User: The target is a DUF3304 domain-containing protein from Gammaproteobacteria: LIQERHGGASIVVHSVIDRPISYVYVNGNMGGNTFAFDGLNSGGSSAGPYRIEGDTVKIEWELDMTEEQEKSGFQFEKHTITLPMPKREKGQDNFYVLFLPDNQVMVRWVGWGIPGMKDVIDTYRTEK
The starting antibody Fv is: VH: QITLKESGPTLVKPTQTLTLTCTVSGFSLSFHNVHWIRQPPGKALEWLGVIFRPDPTYYNAAFMSRLTITKDNSKNQVVLTMNNMDPVDTATYYCARLYTRRYYQGYWGQGTLVTVSS VL: DIQMTQSPSSLSASVGDRVTITCKASQDVFAQLAWYQQKPGKAPKLLIYDAKKLQTGVPDRFSGSGYGTDFTFTISSLQPEDIATYFCQQQFFYPWTFGQGTKLEIK

Modelled complex:
Amino acid sequence: LIQERHGGASIVVHSVIDRPISYVYVNGNMGGNTFAFDGLNSGGSSAGPYRIEGDTVKIEWELDMTEEQEKSGFQFEKHTITLPMPKREKGQDNFYVLFLPDNQVMVRWVGWGIPGMKDVIDTYRTEK
Amino acid sequence: QITLKESGPTLVKPTQTLTLTCTVSGFSLSFHNVHWIRQPPGKALEWLGVIFRPDPTYYNAAFMSRLTITKDNSKNQVVLTMNNMDPVDTATYYCARLYTRRYYQGYWGQGTLVTVSS
Amino acid sequence: DIQMTQSPSSLSASVGDRVTITCKASQDVFAQLAWYQQKPGKAPKLLIYDAKKLQTGVPDRFSGSGYGTDFTFTISSLQPEDIATYFCQQQFFYPWTFGQGTKLEIK
């Protein structure tokens, strides 16, 4: 069997958390940052291309804080999770990372022209 | 009050290396990302790159081979280095804190014009 | 890279007029779109972020709308101090990219 090689991939970050995310790493590749979810518009960013390979994927992120919290000496809230690598089909060159409440993370490989994780994000919108 | 200020040479010869320093005040580089943006005379702004508060960088691929951004949190300085300058690199160079949300506002330095000519 | 196309490239209007500028992204940038005002010799000033949110201290005659690829910036009643170049910036795809600008003049 000849193992199929995937080309470079974009990291696409979305969040439905009401706090900004200062940075995201996917297997050590910088995925950018997000604005806070406001009940209507998800925050997000896209970076790449990268090679994202392996049986697992490590996601690291850090939640931002308010100016009042900064002045009060809060520590940045840092998180790490290692997930099984989702199955990647031919033509799927976008690695989506969705941040959910309670430090949950969902990942998917997504092809071009497909609205990524819109199905999940839409369940968190509070009005149209 | 929050300020950013660009300093460095205003005239550079072709092929030379440009070094610009962004000195920040009123906030800590340990808490905020800093971006570099330039504007050629009469043209659109061009985003050059960012240094994130935990120190990783991300560069515009068009400049990545000759661009380096570093910082020193204790000196409140972010440094842009761009090798092999060319007359097309003539522009006003800005550093900026572009993370905008309700409690943190976007702040730009005043900019410094860098002319690249013989 | 994401192309940001503004329309019109320049316009002239009278004090009190409603002014509308559009910005089109070559790919979906969701709501991550900012509008800036830039006066000659000055750094850009942020007016609108997240497509429609007004930055603190910005008069409410300025507004924005849109989602995805098509965005609109509006001045509801033009004032003399609004003479400037206005441009959009997408903040979803690295590298972040700017529109070419719209030069606004008062008749």
């Amino acid at each position: 069997l000849i193992q199929e090689r995937h080309g470079g991939a974009s990291i696409v970050v979305h969040s439905v958390i009401d706090r900004p995310i200062s940075y995201v790493y996917v297997n050590g590749n910088m995925g950018g940052n997000t604005f806070a979810f406001d009940g209507l518009n998800s925050g997000g960013s896209s970076a790449g291309p990268y090679r994202i390979e392996g049986d697992t994927v490590k996601i690291e992120w850090e939640l931002d804080m308010t100016e009042e919290q900064e002045k009060s000496g809060f520590q940045f809230e840092k998180h790490t999770i290692t997930l099984p690598m989702p199955k990647r089909e031919k033509g799927q060159d976008n690695f989506y990372v969705l941040f959910l409440p309670d430090n949950q993370v969902m990942v998917r490989w997504v092809g071009w022209g497909i609205p990524g994780m819109k199905d999940v994000i839409d369940t968190y919108r509070t009005e149209k | 009050q929050i300020t950013l200020k660009e300093s460095g040479p205003t005239l550079v010869k072709p092929t030379q290396t440009l070094t610009l320093t962004c000195t920040v005040s009123g906030f800590s580089l340990s808490f905020h990302n800093v971006h570099w943006i330039r504007q050629p005379p009469g043209k659109a702004l061009e985003w050059l790159g960012v240094i994130f508060r935990p120190d990783p960088t991300y560069y515009n691929a068009a400049f990545m081979s000759r661009l380096t951004i570093t910082k020193d949190n204790s000196k409140n300085q972010v440094v842009l280095t761009m090798n092999n300058m060319d007359p097309v690199d003539t522009a006003t160079y800005y550093c900026a804190r572009l993370y905008t949300r309700r409690y943190y506002q976007g702040y730009w330095g005043q900019g410094t014009l860098v002319t690249v000519s013989s | 890279d994401i192309q940001m196309t503004q329309s019109p490239s320049s316009l002239s209007a009278s004090v009190g007029d409603r002014v509308t500028i559009t910005c089109k992204a070559s790919q979906d940038v969701f709501a991550q779109l900012a509008w800036y005002q830039q006066k000659p010799g000055k750094a850009p000033k942020l007016l609108i972020y997240d497509a429609k949110k007004l930055q603190t201290g910005v008069p409410d005659r300025f507004s924005g709308s849109g989602y995805g690829t098509d965005f609109t910036f509006t001045i509801s009643s033009l004032q003399p101090e609004d003479i400037a170049t206005y441009f959009c910036q997408q903040q979803f795809f690295y590298p972040w990219t700017f529109g070419q600008g719209t030069k606004l003049e008062i008749k």
How does it sit on the target?

Reply: Residues are numbered sequentially along the heavy chain (HC), light chain (LC) and target. LC F92 and Y94, in CDR-L3, form backbone hydrogen bonds with S46 on a target strand. CDR-H2 covers target Y23, Y25 and M30, while HC R53 and R101 form salt bridges with target E62 and D64, respectively. All structures and binding outcomes here are predictions, not measurements.

Each design is compared with the best so far, called the reference.

User: What happens with HC P to V at position 56 and LC Q to A at position 91?

Reply: Predicted binding is weaker. HC V56 keeps proline's contact with target M30 but loses Y25, and LC A91 gives up a faint contact with target F35. Reduced packing may explain this, though neither substitution is isolated. The starting design remains the reference.

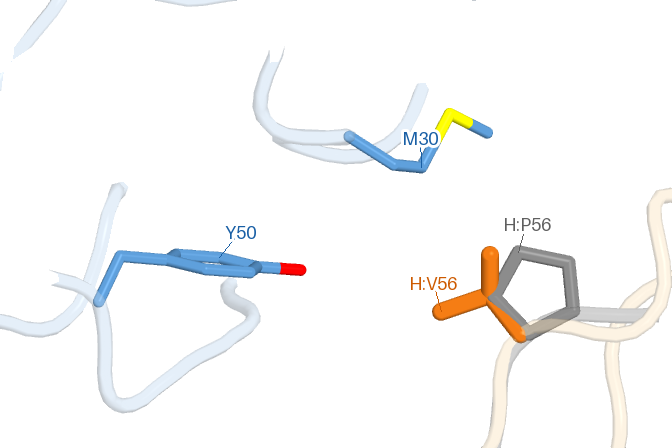
HC P to V at position 56 is overlaid on the new pose, with the old side chain gray, the new one orange, and target M30 and Y50 blue. These views use one predicted model apiece and draw its polar contacts as dashes; the description keeps to bonds found in a majority of the models.

User: And LC Y to R at position 94?

Reply: Predicted binding is far weaker. The tyrosine hydrogen-bonds to target N33, rests against A47 and pairs backbones with S46. The variant's placement is too uncertain to say what arginine does instead.

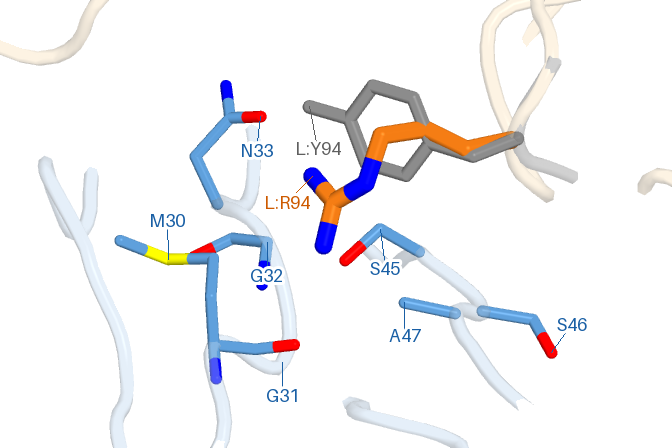
LC Y to R at position 94 is overlaid on the earlier pose near target N33, S46 and A47.

User: What about HC R to V at position 101 with HC Y to K at position 104?

Reply: This pair weakens predicted binding. In CDR-H3, valine cannot keep arginine's salt bridge to target D64 and only grazes F35. Lysine loses tyrosine's hydrogen bonds to target E70 and the M65 backbone, finding no stable partner. Either loss could matter.

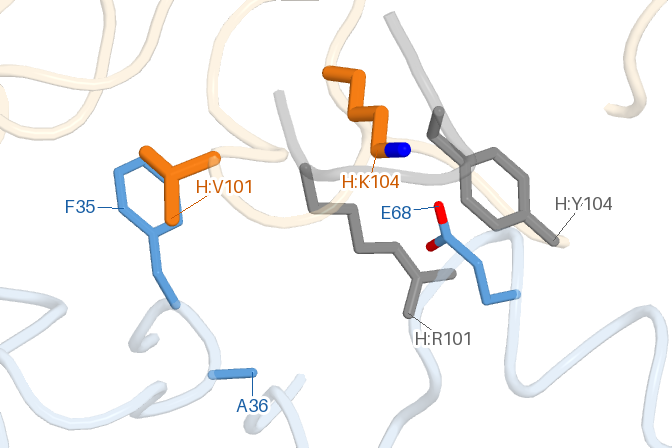
HC R to V at position 101 and Y to K at position 104 are overlaid on the new pose with target F35, A36 and E68.

User: How does LC F to H at position 93 fare?

Reply: Predicted binding is stronger, and this design becomes the reference. Both rings lie against target S46. Elsewhere, HC F52 gains contact with target N33, and HC R102 with target D64 and M65. A smaller, polar ring may suit the serine, but the unchanged local contact does not explain the gain.

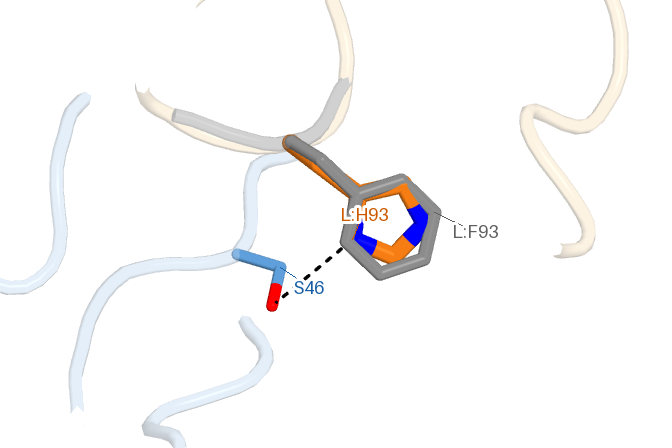
LC F to H at position 93 is shown beside target S46.

User: What of HC P to A at position 56 with HC Y to N at position 58?

Reply: The design is predicted to bind much more weakly. HC Y58 lies against target M30 and A47 and hydrogen-bonds to the G48 backbone, and asparagine keeps none of this. Alanine loses proline's contact with target M30 and only brushes Y25. Together, the smaller side chains probably leave this hydrophobic patch poorly covered.

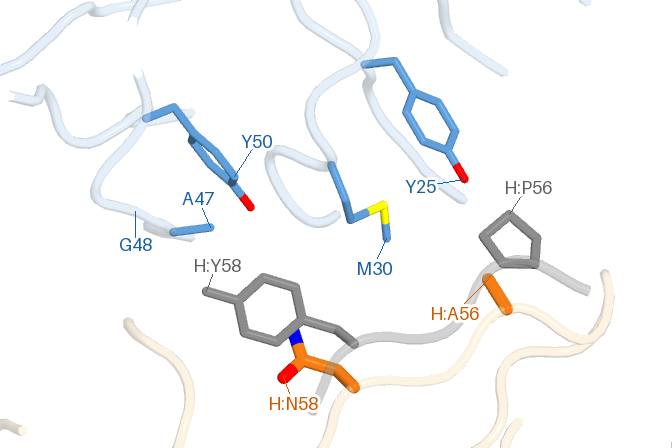
HC Y to N at position 58 and P to A at position 56 appear with target Y25, M30, A47 and G48.

User: And HC P to I at position 56 with LC Q to Y at position 91?

Reply: Predicted binding strengthens, so both join LC H93 in the reference. Where proline now touches only target M30, isoleucine spans Y23, Y25 and M30, plausibly fitting this nonpolar surface better. LC Y91 meets target F35, as glutamine does. HC R101 also trades contacts with target F35 and A36 for a D64 salt bridge and an M65 backbone hydrogen bond. Neither substitution can take sole credit.

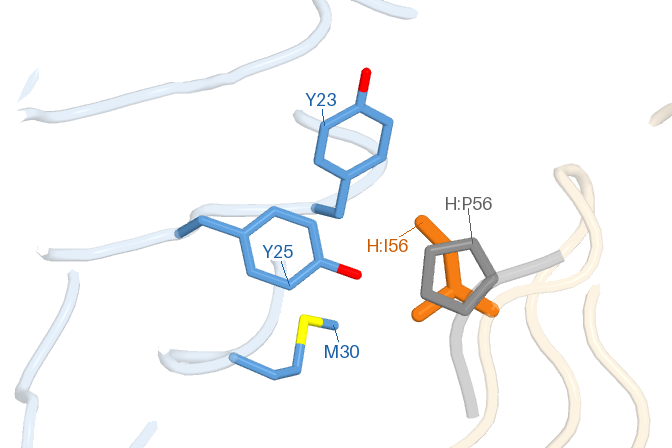
HC P to I at position 56 is shown with target Y23, Y25 and M30.

User: What do HC Y to R at position 58 and HC Y to E at position 99 do?

Reply: They make predicted binding far weaker. HC R58 hydrogen-bonds to target Y50 and the M30 backbone but abandons A47 and G48. HC E99 still touches target F35 but loses the hydrogen bond to N33. Charged side chains seem poor replacements for these rings, although their effects cannot be separated.

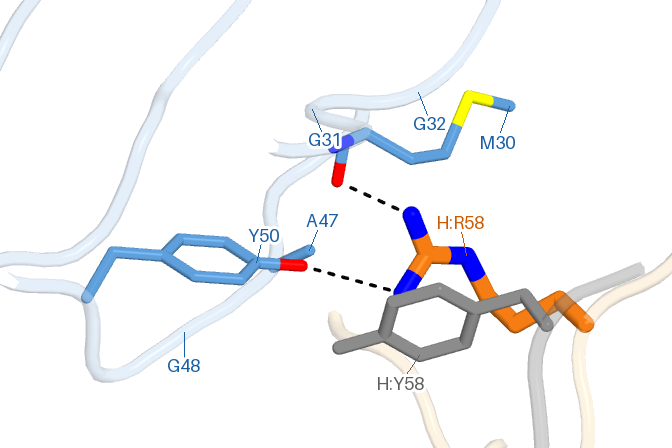
HC Y to R at position 58 appears among target M30, A47, G48 and Y50.

User: How about HC R to K at position 101 with LC Y to N at position 94?

Reply: Binding is expected to be much weaker. Lysine keeps the salt bridge to target D64 but loses E70 and M65. Asparagine retains a hydrogen bond to target S46 but loses N33 and S45. The pose shifts, and LC F92 loses its backbone pairing with target S46, so the damage may extend beyond the substituted sites.

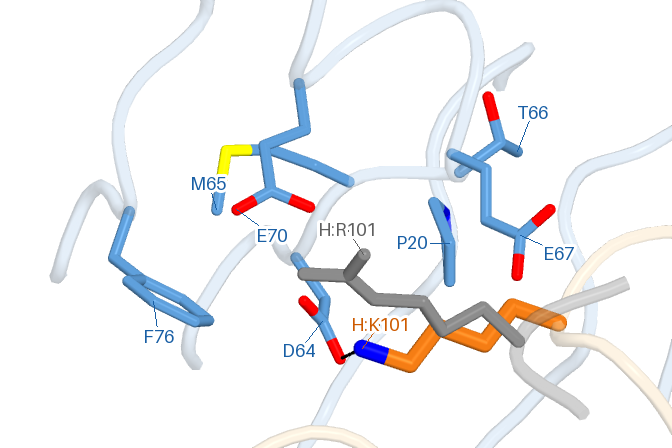
HC R to K at position 101 is shown near target D64, M65 and E70.

User: And HC T to N at position 100 with LC F to N at position 92?

Reply: Predicted binding weakens. LC N92 preserves the backbone bond to target S46 but loses the ring's packing across V12, H14 and G44 through S46. HC N100 loses only a glancing contact with target F35. The missing ring is the likelier cause, though it is not tested alone.

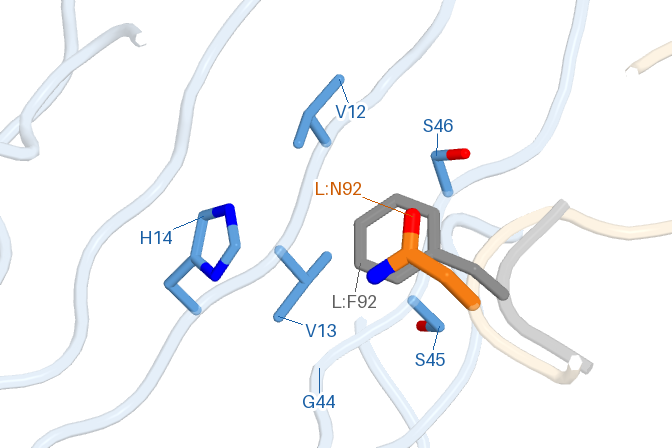
LC F to N at position 92 appears with target V12, H14 and G44 through S46.

User: What about HC N to T at position 33 with LC F to Y at position 92?

Reply: The prediction is weaker binding. LC Y92 keeps most of phenylalanine's contacts and adds a hydrogen bond to target H14, but loses V12. In CDR-H1, threonine drops a marginal contact with target N33. Tyrosine's hydroxyl may be unwelcome near nonpolar target V12, but either substitution could be responsible.

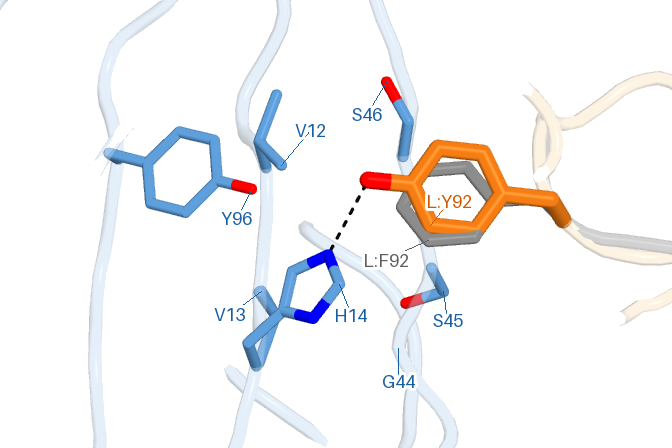
LC F to Y at position 92 is shown with target V12, H14 and S46.

User: What follows from HC T to K at position 100 and LC H to N at position 93?

Reply: Predicted binding is weaker than the reference's. LC N93 keeps contact with target S46 and adds a hydrogen bond, while HC K100 skims target E70 instead of F35. Neighbouring HC R101 loses its salt bridge to target D64, which may outweigh the new bond.

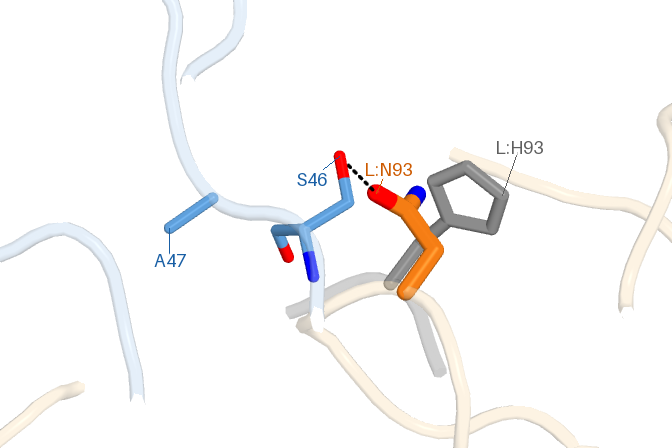
LC H to N at position 93 appears beside target S46 and A47.

User: And HC R to K at position 53?

Reply: Predicted binding becomes far weaker. Arginine forms a salt bridge with target E62 and leans on F76. Lysine touches target S22 and F76 but makes no bridge, suggesting that arginine's reach and geometry matter beyond its charge.

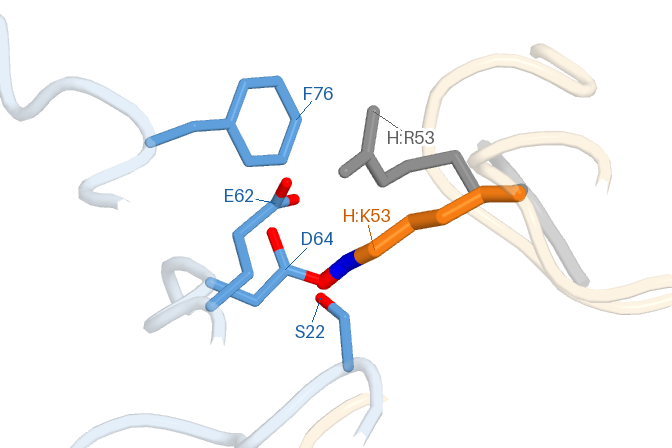
HC R to K at position 53 is shown with target S22, E62 and F76.

User: What about HC R to F at position 53?

Reply: Much weaker binding is predicted here too. The ring sits against target S22 and F76 but cannot form arginine's salt bridge with E62, and aromatic packing apparently does not compensate.

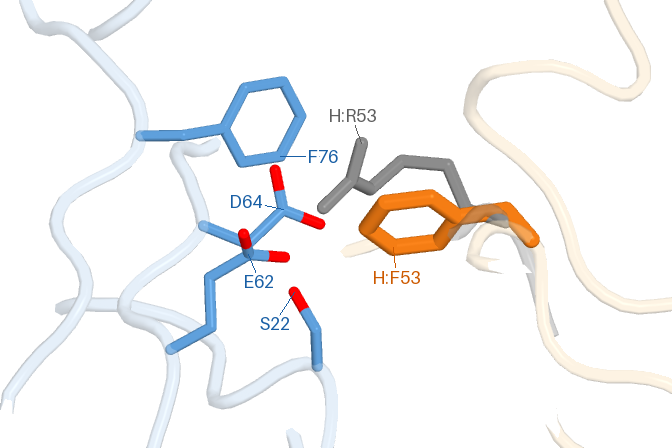
HC R to F at position 53 appears near target S22, E62 and F76.

User: And HC R to M at position 53 with HC I to F at position 56?

Reply: This design's predicted binding is far weaker. Methionine contacts target S22 and F76 without bridging to E62, while phenylalanine covers target Y23, Y25 and M30 as isoleucine does. The lost bridge is the likely cause, leaving the effect of HC F56 unclear.

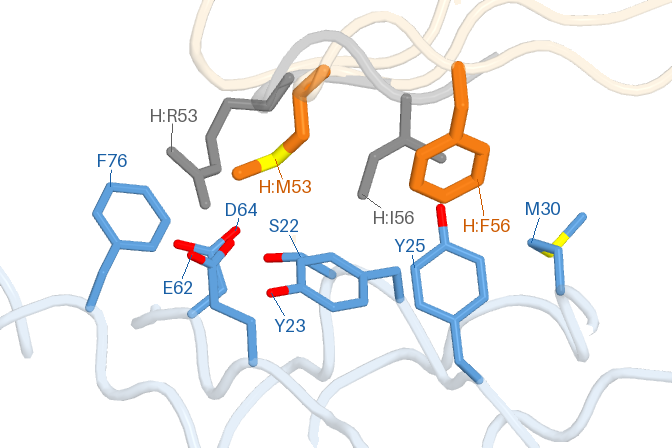
HC R to M at position 53 and I to F at position 56 appear with target Y23, Y25, M30, E62 and F76.

User: How does HC R to V at position 53 fare?

Reply: It gives weaker predicted binding. The short valine loses target E62 and F76 and makes no lasting contact. This again fits a need for the salt bridge, though the contacts do not explain why valine costs less than the larger replacements.

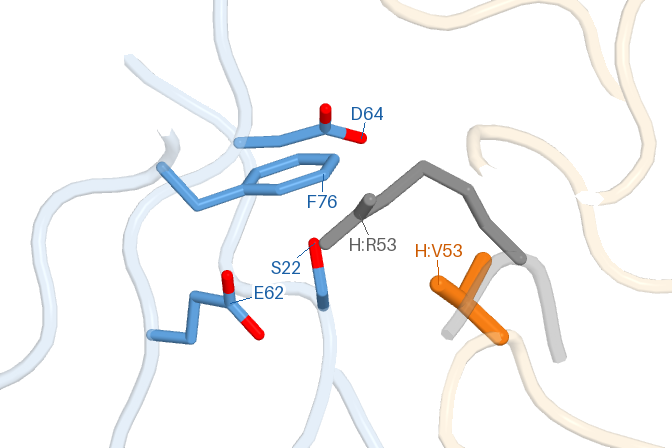
HC R to V at position 53 is shown near target S22, E62 and F76.

User: Which design is best overall?

Reply: The best carries LC F to H at position 93, HC P to I at position 56 and LC Q to Y at position 91. Its predicted binding is far stronger than the starting design's, and its interface is modelled with confidence.

Its sequence is: VH: QITLKESGPTLVKPTQTLTLTCTVSGFSLSFHNVHWIRQPPGKALEWLGVIFRPDITYYNAAFMSRLTITKDNSKNQVVLTMNNMDPVDTATYYCARLYTRRYYQGYWGQGTLVTVSS VL: DIQMTQSPSSLSASVGDRVTITCKASQDVFAQLAWYQQKPGKAPKLLIYDAKKLQTGVPDRFSGSGYGTDFTFTISSLQPEDIATYFCQQYFHYPWTFGQGTKLEIK

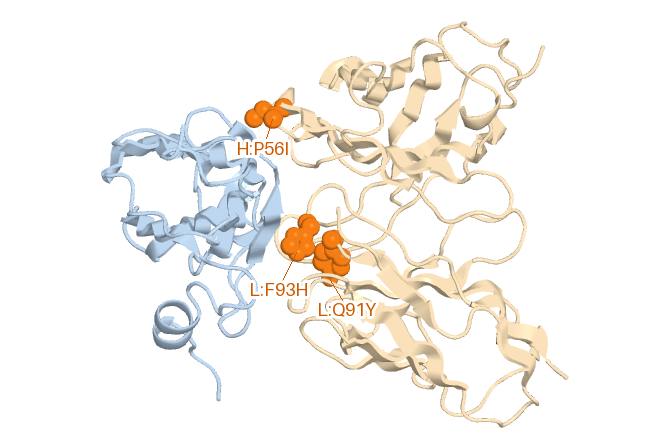
The final complex shows the target in pale blue and the binder in pale orange, with substituted side chains as orange spheres.

User: What does this target want from a binder?

Reply: Along the target's G44 to A47 strand, the predictions favor backbone pairing supported by aromatic LC F92 and Y94, with H93 between them. On target Y23, Y25 and M30, they favor hydrophobic cover from HC I56 and Y58, and at target F35, the rings of HC Y99 and LC Y91. The benefit of HC I56 and LC Y91 is seen only as a pair.

For acidic target E62, D64 and E70, the predictions favor arginine, most clearly HC R53 and, from paired substitutions, HC R101. They argue against replacing these arginines even with lysine, exchanging the rings at HC 58 and 99 or LC 92 and 94 for small polar or charged residues, and accepting a new hydrogen bond at the cost of packing or a salt bridge.